Client: Which surface does my minibinder cover? The target is the Bet v I/Major latex protein domain-containing protein from Papaver.

Target sequence: MALIHNLEVVYKAKCSVEKLYIILIRDVHTLLQYVPELIHSVQVFPGDGEVCVGTVLVSEYVQEKVTAVDHKNMSITTKIFEGDLTNDYTSIGYTLTITPVQGDGNYNCSVKWSIYYEKAGEGVPDPTSFTKFLEDLTKELDTNLLK

Starting binder: DYDSMSAADQAFYDILSNLLRERVEDLRANPGDPEYIRKLRNALRNYALYVGTDSELYKEGQALLAEAEAQ

Consultant: It covers a largely hydrophobic patch of strands, with the target's F45, V56, K65 and F81, edged by G54 on one side and E82 on the other. The binder's first helix lays A8, A11, F12, I15, L16 and L19 across it, and its R23 forms a salt bridge with E82. From the second helix, N42 and N46 hydrogen-bond to the backbone of the target's F81. All structures and outcomes here are model predictions, untested by experiment.

Client: Take the starting binder as the template, replacing it whenever a mutant outranks it. What does F12L do?

Consultant: It ranks lower. The binder's F12 rests against the target's V56, K65 and F81, whereas the leucine mutant cannot be placed with confidence. A smaller, branched side chain probably covers that patch less well than a flat ring.

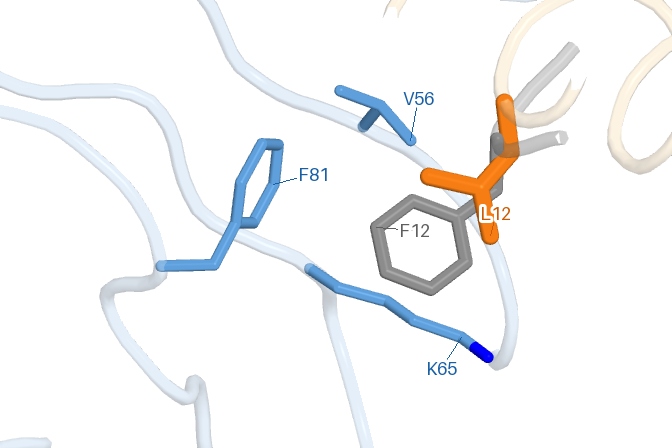
F12L beside the target's V56, K65 and F81, with the old side chain gray, the new one orange and target residues blue. These views use one predicted model apiece and draw its polar contacts as dashes; the discussion ignores those that don't recur across predictions.

Client: And N46S, in the second helix?

Consultant: This mutant ranks worse. Asparagine hydrogen-bonds to the backbone of the target's F81, and with serine the binder's position becomes uncertain. Serine may be too short to make that bond.

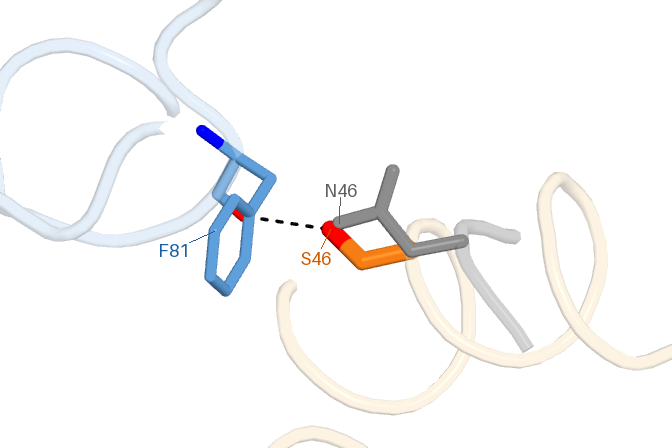
N46S with the target's F81.

Client: What about D9A, in the first helix?

Consultant: It is predicted to be harmless, ranking about level, so the template stays. The aspartate only grazes the target's K65, and alanine has no lasting contact. The binder's R45 gains a hydrogen bond to the backbone of the target's T90, without evident benefit.

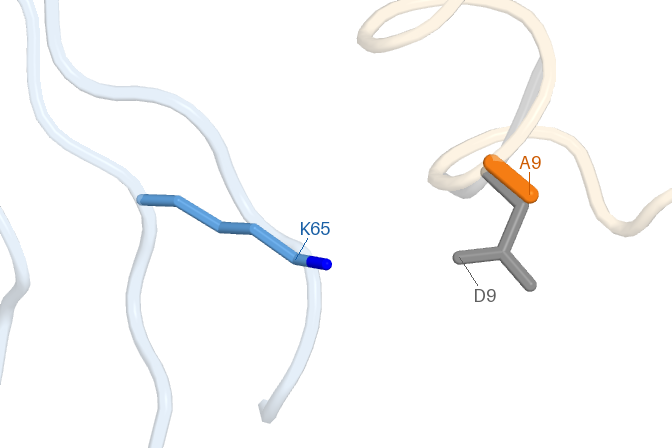
D9A with the target's K65.

Client: How does A8V fare?

Consultant: It ranks higher and becomes the template. Alanine in this first-helix position lies against the target's G54; valine keeps that contact and also reaches P46 in a loop. Glycine has no side chain, which plausibly leaves room for a little more hydrophobic bulk.

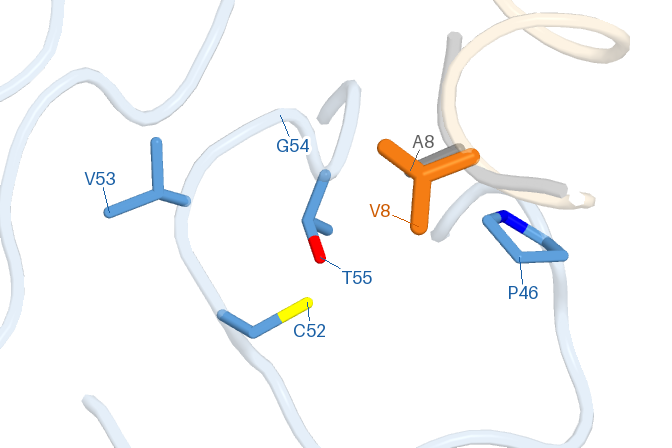
A8V with the target's P46, C52, V53, G54 and T55.

Client: What happens with N30D, in a binder loop?

Consultant: The mutation is predicted to be helpful and joins A8V in the template. Neither asparagine nor aspartate holds a contact with the target, although the binder's R38 now leans against the target's N87. Any effect is presumably indirect, perhaps through charge or loop shape.

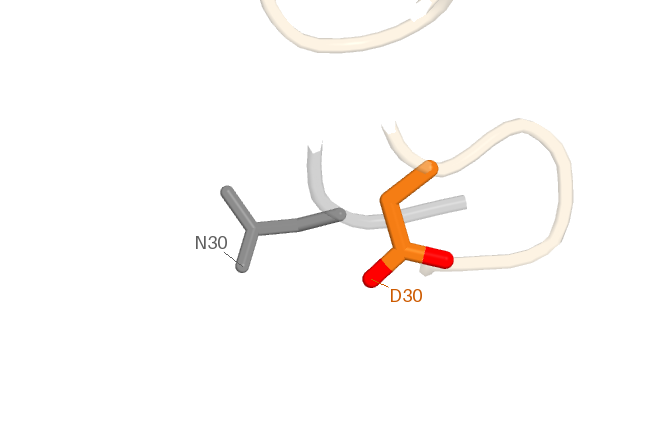
N30D, with no target residue near enough to draw.

Client: What about F12Y?

Consultant: It ranks far worse. Phenylalanine sits against the target's V56, K65 and F81, but with tyrosine the model finds no reliable arrangement. The added hydroxyl may be hard to accommodate in this template, though the contacts do not show why.

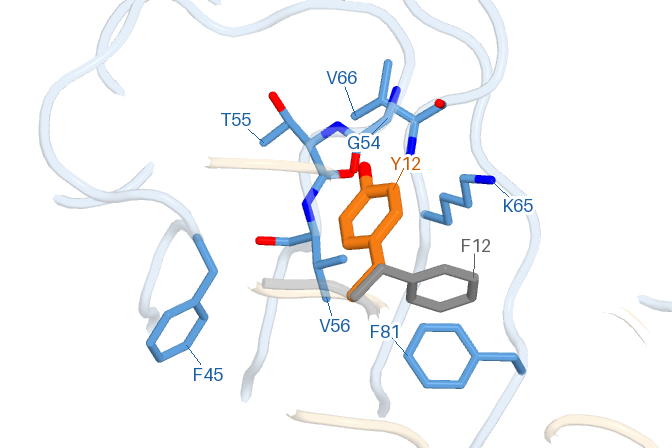
F12Y laid onto the earlier design's pose, with the target's F45, G54, T55, V56, K65, V66 and F81.

Client: And N46W?

Consultant: That ranks lower. Tryptophan lies against the target's K79 and F81, and the binder's L19 also reaches F81, but the backbone hydrogen bond from position 46 disappears. Taken with the serine result, this suggests that asparagine's well-placed amide is worth more than extra packing.

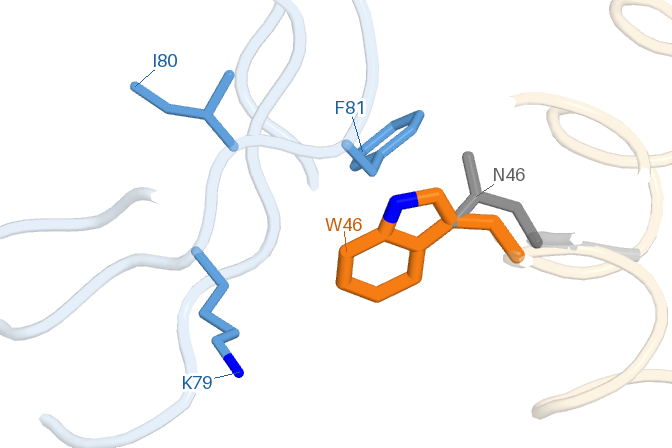
N46W with the target's K79, I80 and F81.

Client: How does R23N+D26N+R38K compare?

Consultant: The combination ranks worse. N23 loses the arginine's salt bridge to the target's E82, position 26 stays out of contact, and K38 meets the target's N87 as R38 does. The binder's E35 also no longer sits near the like-charged D84 of the target, which ought to help. The lost salt bridge is the likeliest cost, but no mutation is isolated.

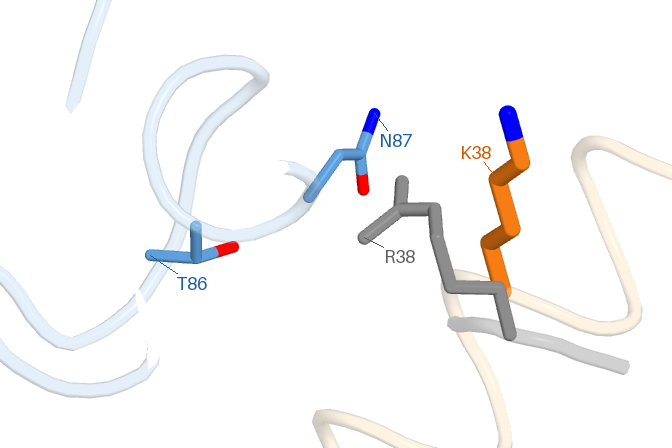
R38K with the target's T86 and N87.

Client: What about F12Y+R38K+L49D?

Consultant: This mutant ranks better, and all three mutations enter the template. Y12 keeps the ring's contacts with the target's V56, K65 and F81, and K38 stays against N87, which gains a hydrogen bond from the binder's E35. In the second helix, D49 gives up leucine's glancing contact with the target's K79.

Since F12Y alone ranks far worse, tyrosine's fit apparently depends on its company. Aspartate might suit the nearby lysine's charge, but no salt bridge appears, and the credit cannot be divided.

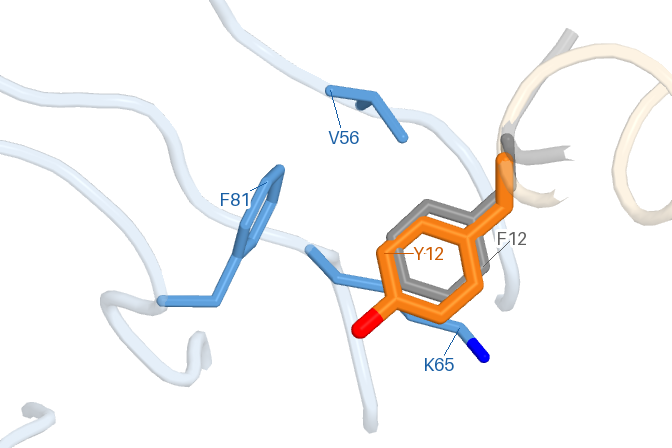
F12Y with the target's V56, K65 and F81.

Client: And R28K+Y50F+Q62E?

Consultant: It ranks higher, so these are carried forward too. Positions 28 and 62, in the first and third helices, have no stable target contact before or after. F50 in the second helix just brushes the target's K65, as tyrosine does. The contacts leave this gain unexplained.

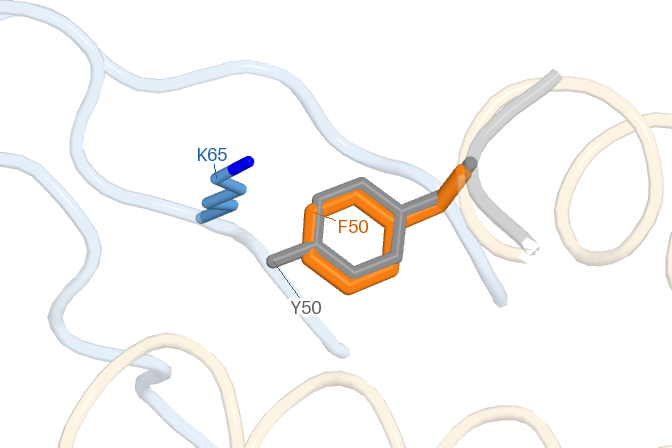
Y50F with the target's K65.

Client: What does V8M+A11L+R23V do?

Consultant: It is predicted to be very harmful, and the binder can no longer be docked reliably. In the template, V8 meets the target's P46 and G54, A11 meets F45, and R23 pairs with E82. Larger side chains at 8 and 11 could crowd the helix off the surface, while valine cannot form the salt bridge. Any of these might be responsible.

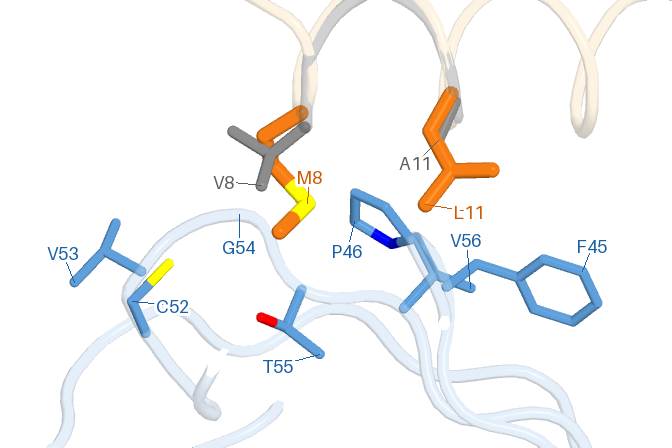
V8M and A11L laid onto the earlier design's pose, with the target's F45, P46, C52, V53, G54, T55 and V56.

Client: How about I15T?

Consultant: Threonine ranks lower. The binder's I15 spans the target's F45, V56 and F81, while T15 retains only F81. A smaller, more polar side chain probably leaves the middle of the hydrophobic patch poorly filled.

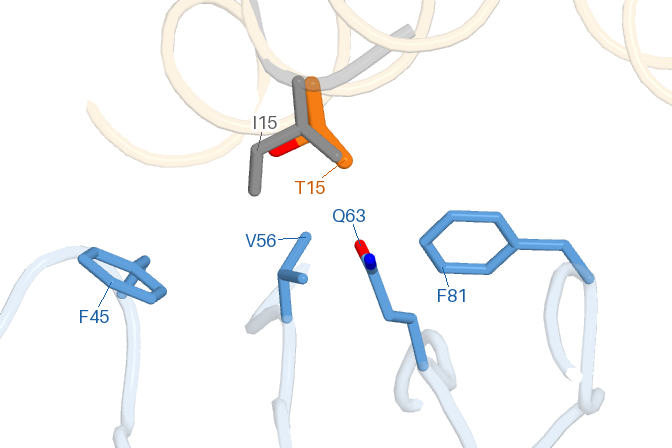
I15T with the target's F45, V56, Q63 and F81.

Client: And I15W+N42Y+R45S?

Consultant: That ranks far lower, with no dependable placement of the binder. The mutations replace I15 on the hydrophobic patch, N42 with its hydrogen bonds to the target's F81 backbone and T86, and R45, which only skims T90. The two big rings may not fit where isoleucine and asparagine do, but their effects cannot be separated.

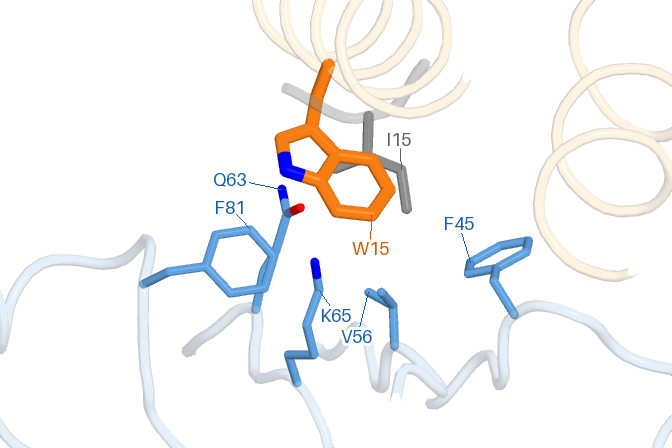
I15W with the target's F45, V56, Q63, K65 and F81.

Client: What happens with A7V, in the first helix?

Consultant: It ranks worse. Alanine makes only faint contact with the target's P46, and valine presses against it more fully, so the contacts do not explain the drop. Valine's weaker preference for helices is one possibility.

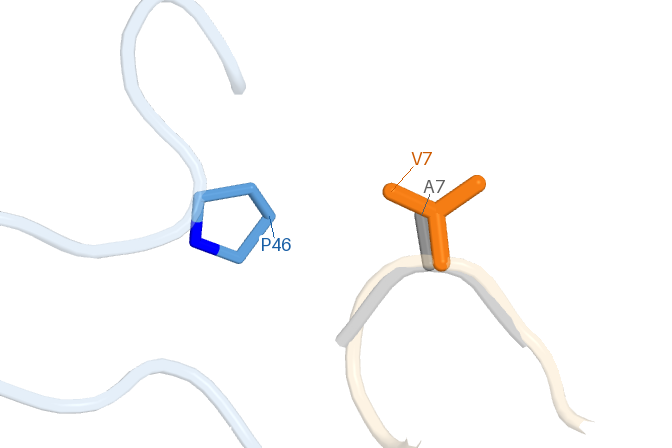
A7V with the target's P46.

Client: What about Y12F+L19F+K38N?

Consultant: The mutant ranks much worse, and its position on the target is unresolved. In the template, Y12 covers the target's V56, K65 and F81, L19 lies against F81 and E82, and K38 meets N87. Phenylalanine at 12 suits the earlier templates, so suspicion leans toward crowding by F19 or the shorter reach of N38, though the reversal could matter in this background.

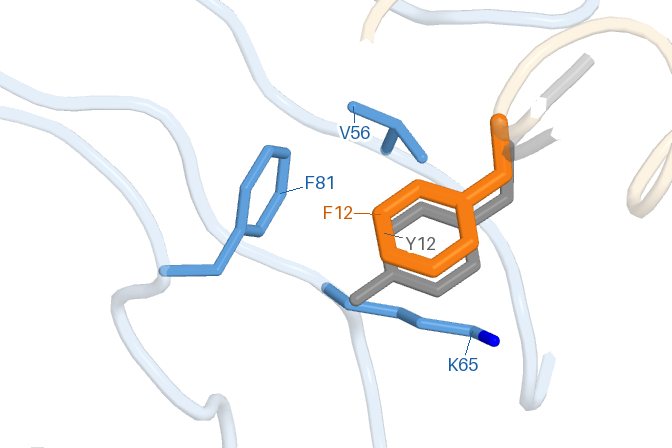
Y12F with the target's V56, K65 and F81.

Client: And V8F+R23T+F50L?

Consultant: It ranks far below the template. F8 adds the target's C52 and T55 to valine's contacts with P46 and G54. However, T23 loses the salt bridge to E82, L50 no longer brushes K65, and the binder's N42 loses its bond to T86. The broader contact at 8 evidently does not make up for the rest, and might itself shift the helix.

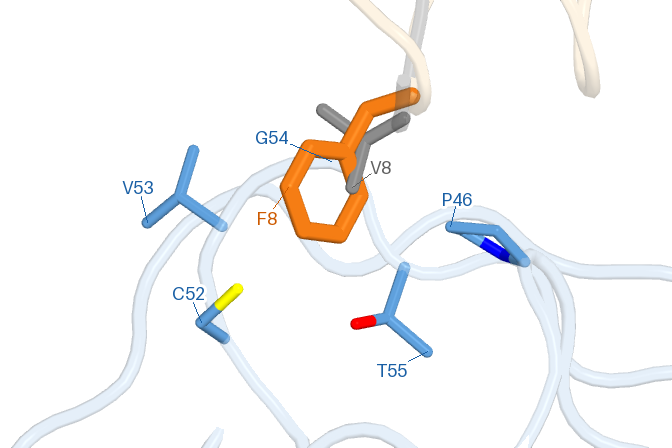
V8F with the target's P46, C52, V53, G54 and T55.

Client: Which design is best overall?

Consultant: The template carrying A8V+F12Y+R28K+N30D+R38K+L49D+Y50F+Q62E. It ranks far higher than the start, and its interface is predicted with confidence.

Final binder: DYDSMSAVDQAYYDILSNLLRERVEDLKADPGDPEYIKKLRNALRNYADFVGTDSELYKEGEALLAEAEAQ

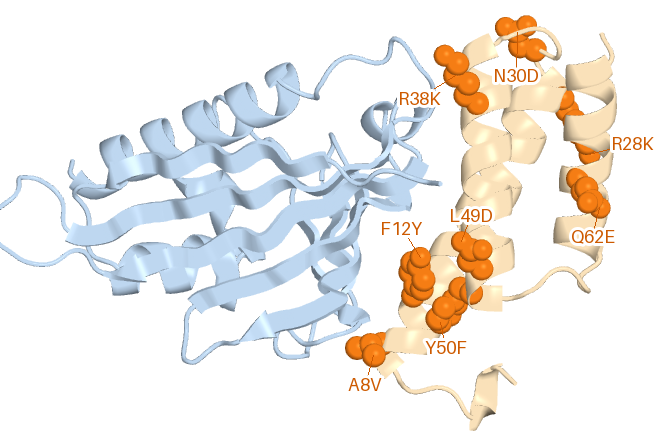
The whole final complex, with the target pale blue, the binder pale orange and side chains that differ from the start as orange spheres.

Client: So what does this target want from a binder?

Consultant: The predictions favor a closely fitted hydrophobic helix face over the target's F45, V56 and F81. On the binder, that means valine at 8, alanine at 11, isoleucine at 15, leucines at 16 and 19, and an aromatic ring at 12, with tyrosine favored only alongside other mutations.

Around that core, they favor polar partners. The binder's N42 and N46 bond to the target's F81 backbone, N42 also to T86, and R23 pairs with E82. In the best design, the binder's K39 also pairs with the target's D84, while E35 and K38 meet N87.

They disfavor leucine at 12, threonine at 15, valine at 7, and serine or tryptophan at 46. Every mutant that removes R23 or puts a larger residue in place of V8, A11, I15 or L19 also ranks lower, although those mutations appear only in combinations. Avoid adding bulk merely to gain contact, especially at the cost of a hydrogen bond or salt bridge.